# Reading an antibody interface with Rickettsia RelE

The starting design is an antibody Fv modelled against RelE from Rickettsia, the cytotoxic translational repressor of a toxin-antitoxin system. Every structure and binding outcome here is computed, and none is measured.

Target sequence: MKEIILEKRIIKILDRYPENHQRKIKNKILALINNSVTNGSKLLVGYHDFYRCDIGEYRIIYCFNETTIYVILVGKGNDSEGYKLLKNIF

Starting design: VH: QVQLVQSGAEVKKPGASVKVSCKASHYGFFWSAFHWVRQAPGQGLEWMGRIDNIKDEIKYAPRLQDRVTMTRDTSTSTVYMELSSLRSEDTAVYYCARGLNRAIDEWGQGTTVTVSS VL: DVVMTQSPLSLPVTLGQPASISCKSSQSVVFRNGKNRLNWFQQRPGQSPRRLIYEASNRASGVPDRFSGSGSGTDFTLKISRVEAEDVGVYYCMQNLQVPDTFGQGTRLEIK

Computed backbone of the complex, before any changes:
Amino acid sequence: MKEIILEKRIIKILDRYPENHQRKIKNKILALINNSVTNGSKLLVGYHDFYRCDIGEYRIIYCFNETTIYVILVGKGNDSEGYKLLKNIF
Amino acid sequence: QVQLVQSGAEVKKPGASVKVSCKASHYGFFWSAFHWVRQAPGQGLEWMGRIDNIKDEIKYAPRLQDRVTMTRDTSTSTVYMELSSLRSEDTAVYYCARGLNRAIDEWGQGTTVTVSS
Amino acid sequence: DVVMTQSPLSLPVTLGQPASISCKSSQSVVFRNGKNRLNWFQQRPGQSPRRLIYEASNRASGVPDRFSGSGSGTDFTLKISRVEAEDVGVYYCMQNLQVPDTFGQGTRLEIK
């Protein structure tokens, strides 16, 4: 069973969302353990090895290997703050 | 900085149960794992188990699994450890500890449980 | 259970001198991602433990740089480059690869 890794900055972002939304995001991330490329998963345009999946108004950017799911970014769709964070990572 | 505040000392008789609380004073409760570790007088540390809030999973040390129950209350950011059928060898300081990404980062102040007849 | 064996169990050290504590596991503590699931904690007299090192070699936030961890697989070392009076206490290694998580017996560091 894969591990899930979130950095403290992602947890700070998530903690600001309503609890019911945090549960939906958590459940979406948990589903990646058994199937890391789901029907709703897409390769992120302009990047290799990064995937995007969606839950409601939220986007989850992640990567994975045989042992681990790495949650890189969580944000709302078309969120300019989310895109700025992604640019700073890459 | 995250702080963990535990309930006060307890004195119990053999055969009773004890329930220790651990309140997280800061963010990230829903995304943390919480551990319980005990230390008998003059002895080392013994891991008792953990609640992983990400996976909604509880793991107990096999040697204690028949007597320990760990629960949580997300509305108060509190985790609990209950140990039943107490024996004198259960006399110890009981620590909660919090971990992100499976690490143990922060420790509570400890709760002394004394079991005497 | 993974057995964690520390040596020495008692370590008297002169102030300003280095100290070294060994931790050996009964089986590898390397996870499939290549990281060592090996941690070091310090417990000062009368206090709760605090984390020093995680993943064998990463210093925790607020830990002085005189503390360092090294090793891989089954053999690990905690080093203190210059022992200070505040370093008195018991040091524990812990593995968190396999349930139950297990600690070494502890090493009591004292000033001569």
């Amino acid at each position: 069973m894969k591990e899930i890794i979130l950095e403290k900055r992602i947890i700070k972002i998530l903690d600001r969302y309503p609890e019911n939304h945090q549960r939906k995001i958590k459940n979406k991330i948990l589903a990646l353990i058994n199937n890391s490329v789901t029907n709703g998963s897409k390769l992120l345009v302009g990047y290799h090895d990064f995937y995007r999946c969606d839950i409601g108004e939220y986007r989850i950017i992640y990567c994975f290997n045989e042992t681990t799911i790495y949650v890189i970014l969580v944000g709302k769709g078309n969120d300019s703050e989310g895109y700025k964070l992604l640019k700073n990572i890459f | 900085q995250v702080q963990l505040v535990q309930s006060g000392a307890e004195v119990k008789k053999p055969g009773a149960s004890v329930k220790v609380s651990c309140k997280a004073s800061h963010y990230g409760f829903f995304w943390s794992a919480f551990h319980w570790v005990r230390q008998a007088p003059g002895q080392g540390l013994e891991w008792m188990g953990r609640i992983d809030n990400i996976k909604d999973e509880i793991k107990y040390a096999p040697r204690l699994q028949d007597r320990v129950t760990m629960t949580r209350d997300t509305s108060t950011s509190t985790v609990y450890m209950e140990l039943s059928s107490l024996r004198s060898e259960d006399t110890a300081v009981y620590y909660c500890a919090r971990g992100l990404n499976r690490a143990i980062d922060e420790w509570g102040q400890g709760t002394t449980v004394t079991v005497s007849s | 259970d993974v057995v964690m064996t520390q040596s020495p169990l008692s370590l008297p050290v002169t102030l300003g001198q280095p100290a070294s504590i060994s931790c050996k596991s009964s089986q590898s503590v390397v996870f499939r991602n290549g990281k060592n699931r090996l941690n070091w904690f310090q417990q000062r007299p009368g206090q709760s433990p605090r984390r020093l090192i995680y993943e064998a070699s990463n210093r925790a936030s607020g830990v002085p740089d005189r503390f360092s961890g090294s090793g891989s697989g089954t053999d690990f070392t905690l080093k203190i480059s210059r022992v200070e009076a505040e370093d008195v206490g018991v040091y524990y290694c812990m593995q968190n690869l396999q349930v139950p998580d297990t600690f070494g017996q502890g090493t009591r560091l004292e000033i001569k």

Numbering is sequential along each chain. Binder residues carry a VH or VL label, and unlabelled residues belong to the target.

In CDR-H1, VH Tyr27, Phe30 and Trp31 lie against the target's helices, while VH Asp56 of CDR-H2 forms a salt bridge with Lys26. In CDR-H3, VH Leu100 rests on Lys8 and Ile11, and VH Asn101 hydrogen-bonds to the Leu6 backbone. CDR-L1 sits beside Glu3 and Thr67. Each trial is compared with the reference, the best design so far, beginning with this one.

## 1. VH Y27R and VH W31Y

VH Tyr27 lies against Ile11, Lys12 and Asp15. VH Trp31 nestles among Leu6, Ile11, Leu14, Gln22, Ile25 and Lys26, hydrogen-bonding to Gln22. In simulations of the complex, the variant binds far less favorably than the reference.

No reliable binding geometry emerges. A new charge beside Ile11 or a smaller ring in a hydrophobic pocket could each be costly, but this trial cannot separate them.

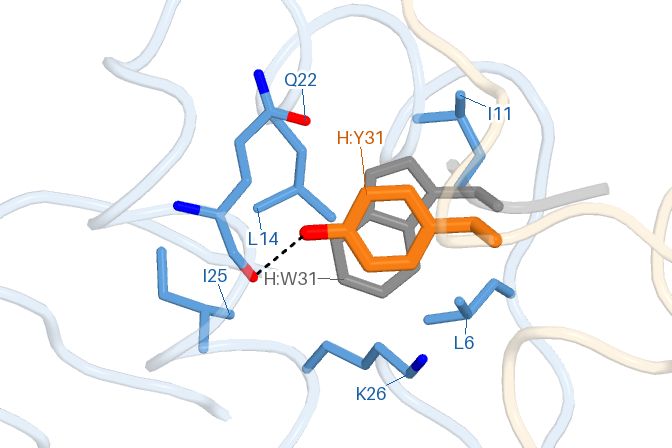
VH W31Y among target Leu6, Ile11, Leu14 and Gln22, with the old side chain gray, the new one orange and target residues blue. The close-ups each come from a single predicted structure, whose polar contacts are dashed; a bond that most other predictions lack is treated as absent in the text.

## 2. VH Y27F and VH I54L

VH Tyr27 contacts Ile11, Lys12 and Asp15, while VH Ile54 only grazes Ile4, Leu6, Lys26 and Leu30. Introduced together, these swaps improve predicted binding, and the variant becomes the reference.

VH Phe27 keeps Ile11 and Lys12, and VH Leu54 settles against Leu6, Lys26 and Leu30, although VH Phe30 leaves Arg23. Leucine branches farther from the backbone than isoleucine and may reach this surface more easily, but neither swap can be credited alone.

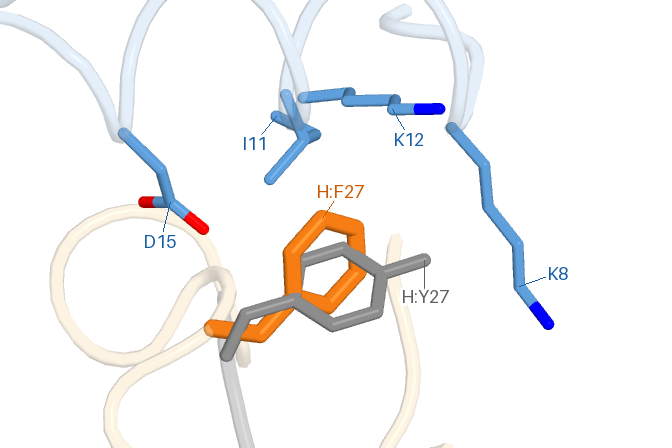
VH Y27F beside target Lys8, Ile11, Lys12 and Asp15.

## 3. VL N33G

VL Asn33 hydrogen-bonds to Glu3 and leans on Thr67. With N33G, the modelled hold on the target is essentially unchanged, and the reference stays.

Glycine only brushes Thr67. Nearby, VL Phe31 picks up Thr67, and elsewhere VH His26 gains a hydrogen bond to Glu19. These gains may offset the contacts lost.

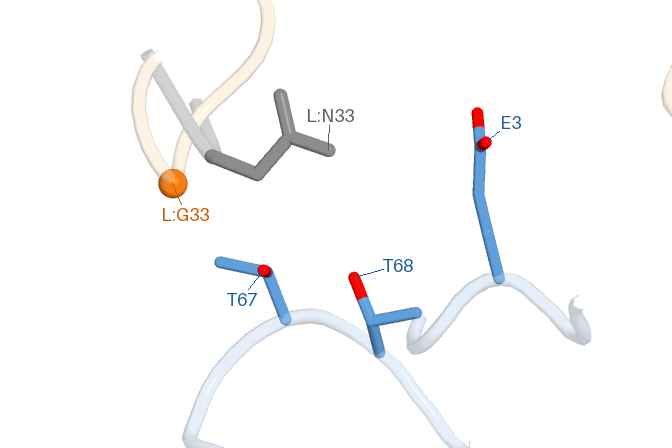
VL N33G near target Glu3, Thr67 and Thr68.

## 4. VH E106D and VL F31M

VH Glu106 forms a salt bridge with Lys8, and VL Phe31 rests against Glu3. The variant should bind about as well as the reference, which is retained.

Methionine still meets Glu3. The shorter VH Asp106 makes no lasting contact, and VH Asp105 also loses its bridge to Lys8. These charge pairs may add little, as is common where water competes for them.

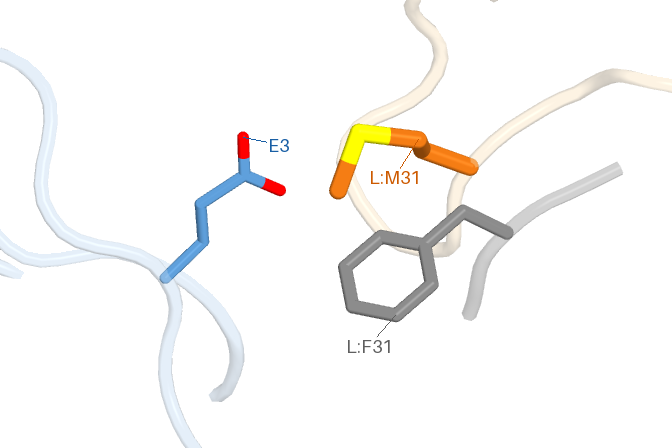
VL F31M beside target Glu3.

## 5. VL F31S

This swap trades the VL Phe31 ring, which lies against Glu3, for a small polar side chain. The variant is expected to roughly equal the reference in binding and is not carried forward.

Serine finds no stable partner, suggesting that the ring's contact is dispensable.

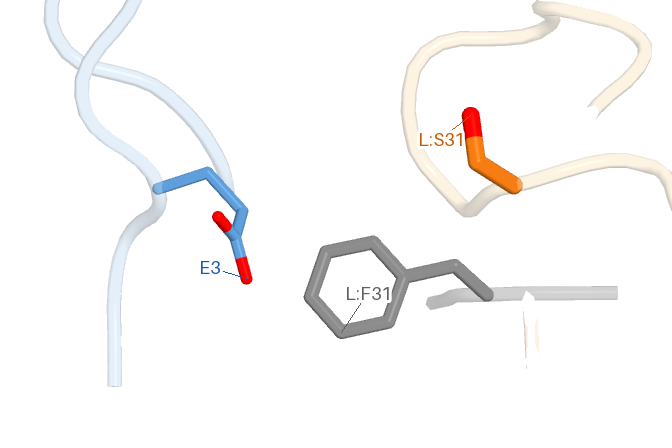
VL F31S beside target Glu3.

## 6. VH W31Q and VL F31P

VH Trp31 fills its pocket, which in the reference includes Ile29, and VL Phe31 touches Glu3. In simulations, the variant binds far less favorably than the reference.

Its placement on the target is uncertain. Glutamine can hydrogen-bond but lacks tryptophan's broad nonpolar face. Since VL position 31 tolerates methionine and serine, W31Q is the likelier cause, although proline could also distort CDR-L1.

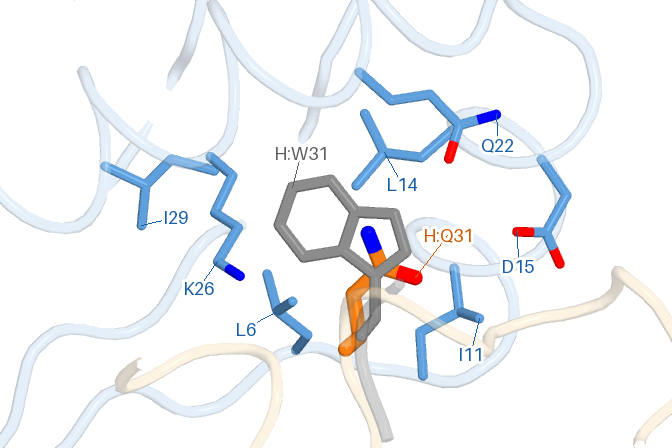
VH W31Q among target Leu6, Ile11, Leu14, Gln22 and Ile29.

## 7. VH W31L

VH Trp31, with its hydrophobic contacts and hydrogen bond to Gln22, now changes alone. Introduced into this binder, W31L severely impairs predicted binding.

The complex has no dependable arrangement, and here the loss belongs to a single swap. Hydrophobicity alone appears insufficient: the pocket probably needs the large, flat indole ring, perhaps with its hydrogen bond.

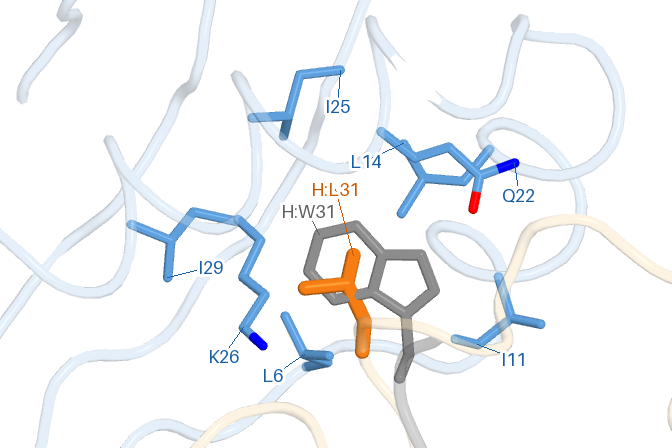
VH W31L among target Leu6, Ile11, Leu14, Gln22 and Ile25.

## 8. VL R37L

VL Arg37 forms a salt bridge with Glu3. With R37L, the computed hold on the target stays about the same, and the reference stands.

Leucine makes no persistent contact, and the bridge from VH Asp105 to Lys8 also disappears. Pairing a charge with Glu3 from this position seems optional.

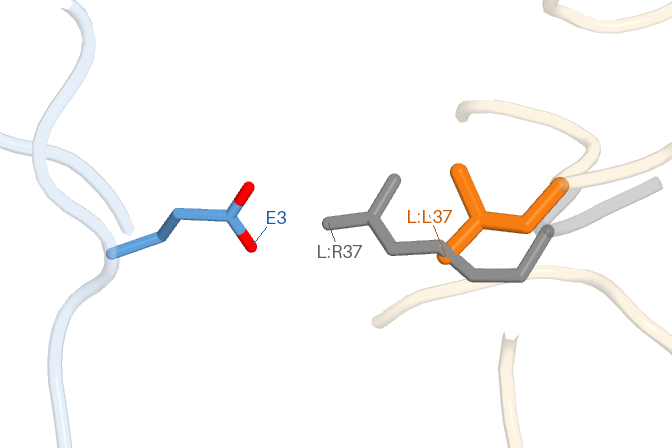
VL R37L near target Glu3.

## 9. VH F27Y and VH N101I

VH Phe27 covers Ile11 and Lys12. VH Asn101 touches Ile5 and hydrogen-bonds to the Leu6 backbone. The variant should bind less tightly than the reference.

Its new contacts cannot be read with confidence. VH Tyr27 is accommodated in the starting design, so suspicion leans toward N101I, whose side chain cannot hydrogen-bond. Restoring tyrosine may also undo some of the gain from trial 2.

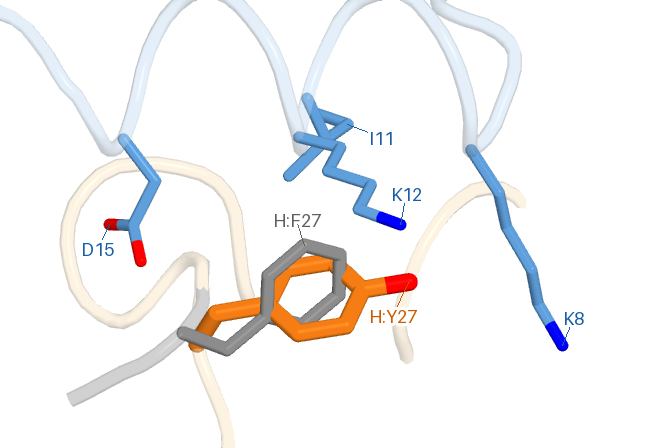
VH F27Y beside target Lys8, Ile11, Lys12 and Asp15.

## 10. VH F30L

In the reference, VH Phe30 rests on Glu19. Given F30L, the variant is expected to surpass the reference in binding, and it takes over that role.

VH Leu30 lies against Gln22 and Arg23. Elsewhere, VH Arg102 gains a salt bridge with Glu3, while VH Leu54 loses target Leu30. Leucine may fit the carbon stems of these polar helix residues better than a rigid ring does.

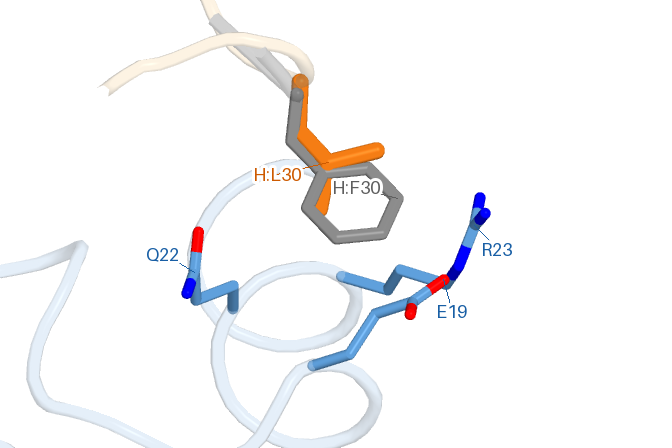
VH F30L beside target Glu19, Gln22 and Arg23.

## 11. VH F27Y and VH W31I

VH Phe27 now touches Ile11, Lys12 and Asp15, and VH Trp31 occupies its pocket. In simulations, the variant binds far less favorably than the reference.

No trustworthy docking results. The swaps are not separated, but trial 7 suggests that isoleucine, like leucine, is too small to replace the indole.

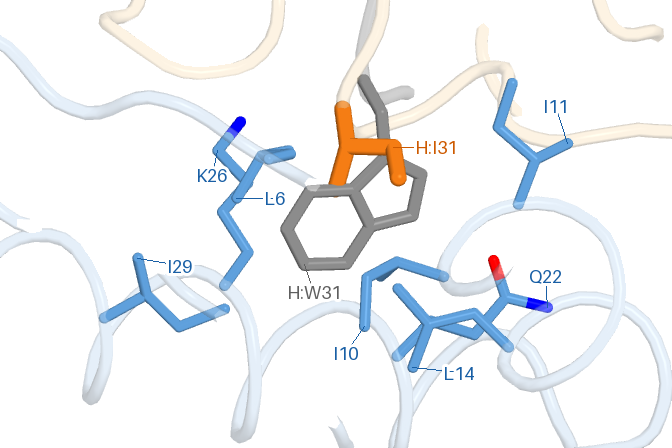
VH W31I among target Leu6, Ile11, Leu14, Gln22 and Ile29.

## 12. VH L30V

VH Leu30 contacts Gln22 and Arg23. When introduced, L30V impairs predicted binding, so leucine stays.

Valine touches Lys26 instead. Being shorter and branched close to the backbone, it probably cannot reach leucine's partners. Taken with trial 10, this points to a preference for intermediate size.

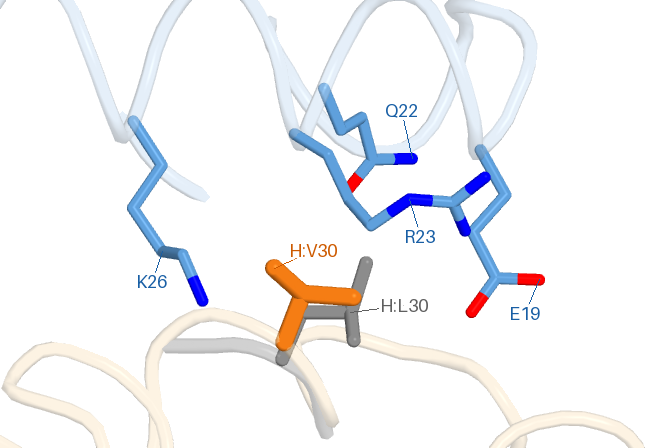
VH L30V near target Glu19, Gln22, Arg23 and Lys26.

## 13. VL R37K

VL Arg37 pairs with Glu3, and this swap keeps the positive charge. With R37K, the modelled hold is effectively unchanged, and the reference remains.

Lysine preserves the salt bridge. VL Asn33 gains hydrogen bonds to Glu3 and Thr68, while VH Arg102 loses Glu3. Polar partners here appear to trade places at little cost.

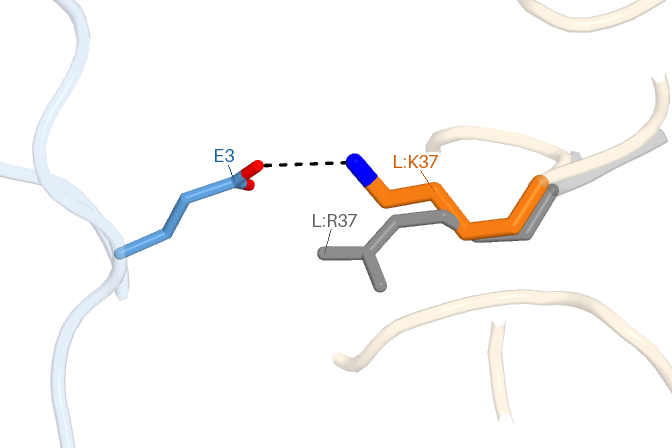
VL R37K near target Glu3.

## 14. VH K55Y

In the reference, VH Lys55 only skims Lys2 and target Leu30. The K55Y variant should bind more tightly, and it becomes the reference.

VH Tyr55 lies against target Ile4, Leu30 and Ile33 and hydrogen-bonds to the Ile4 backbone. VH Glu106 also gains a bridge to Lys8. Tyrosine likely suits the site because it can both cover a hydrophobic patch and satisfy a backbone polar group.

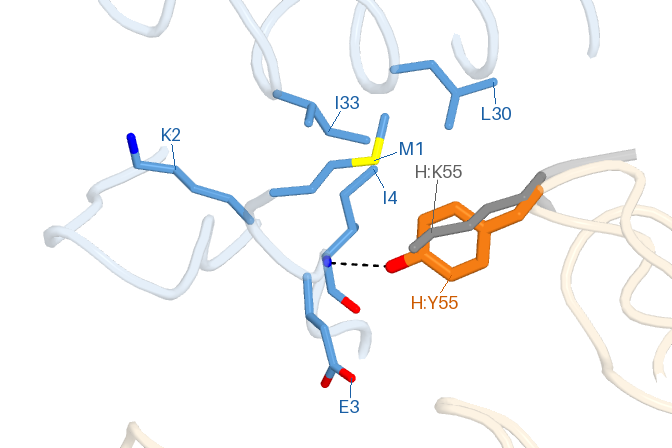
VH K55Y near target Lys2, Ile4, Leu30 and Ile33.

## 15. VH Y55E

VH Tyr55 covers target Ile4, Leu30 and Ile33 and bonds to the Ile4 backbone. Given Y55E, the variant is expected to fall short of the reference in binding.

Glutamate makes only glancing contact with target Leu30, although VH Leu54 regains that residue. Like lysine, it probably offers this nonpolar patch too much charge and too little flat surface.

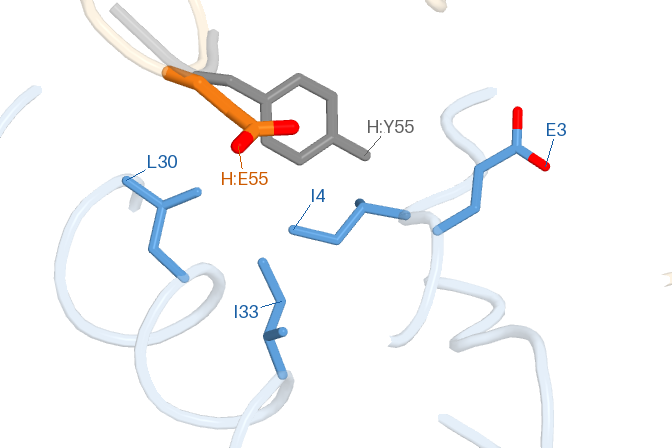
VH Y55E near target Glu3, Ile4, Leu30 and Ile33.

## The final design and what the target asks for

The best design comes from trial 14 and carries VH Y27F, F30L, I54L and K55Y. It is predicted to bind far better than the start, with a confidently modelled interface.

Final design: VH: QVQLVQSGAEVKKPGASVKVSCKASHFGFLWSAFHWVRQAPGQGLEWMGRIDNLYDEIKYAPRLQDRVTMTRDTSTSTVYMELSSLRSEDTAVYYCARGLNRAIDEWGQGTTVTVSS VL: DVVMTQSPLSLPVTLGQPASISCKSSQSVVFRNGKNRLNWFQQRPGQSPRRLIYEASNRASGVPDRFSGSGSGTDFTLKISRVEAEDVGVYYCMQNLQVPDTFGQGTRLEIK

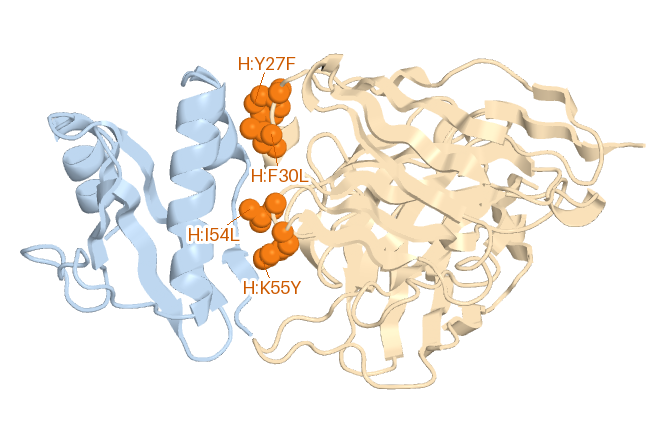
The final complex, with the target pale blue, the binder pale orange and side chains that differ from the start shown as orange spheres.

Above all, the predictions favor tryptophan at VH 31, in the pocket lined by Leu6, Ile11, Leu14, Ile25 and Ile29. Every variant replacing it fares far worse, though only leucine is tested alone. They also favor a medium-sized leucine at VH 30 against Arg23, and tyrosine at VH 55 over target Ile4, Leu30 and Ile33. VH Phe27 and VH Leu54 are supported as a pair, and VH Asn101, with its bond to the target backbone, is probably worth keeping.

The CDR-L1 contacts around Glu3 and the salt bridges to Lys8 appear more forgiving, and no swap tried there brings a predicted gain. The choices to avoid, on these predictions, are a smaller side chain at VH 31, valine or phenylalanine at VH 30, and lysine or glutamate at VH 55.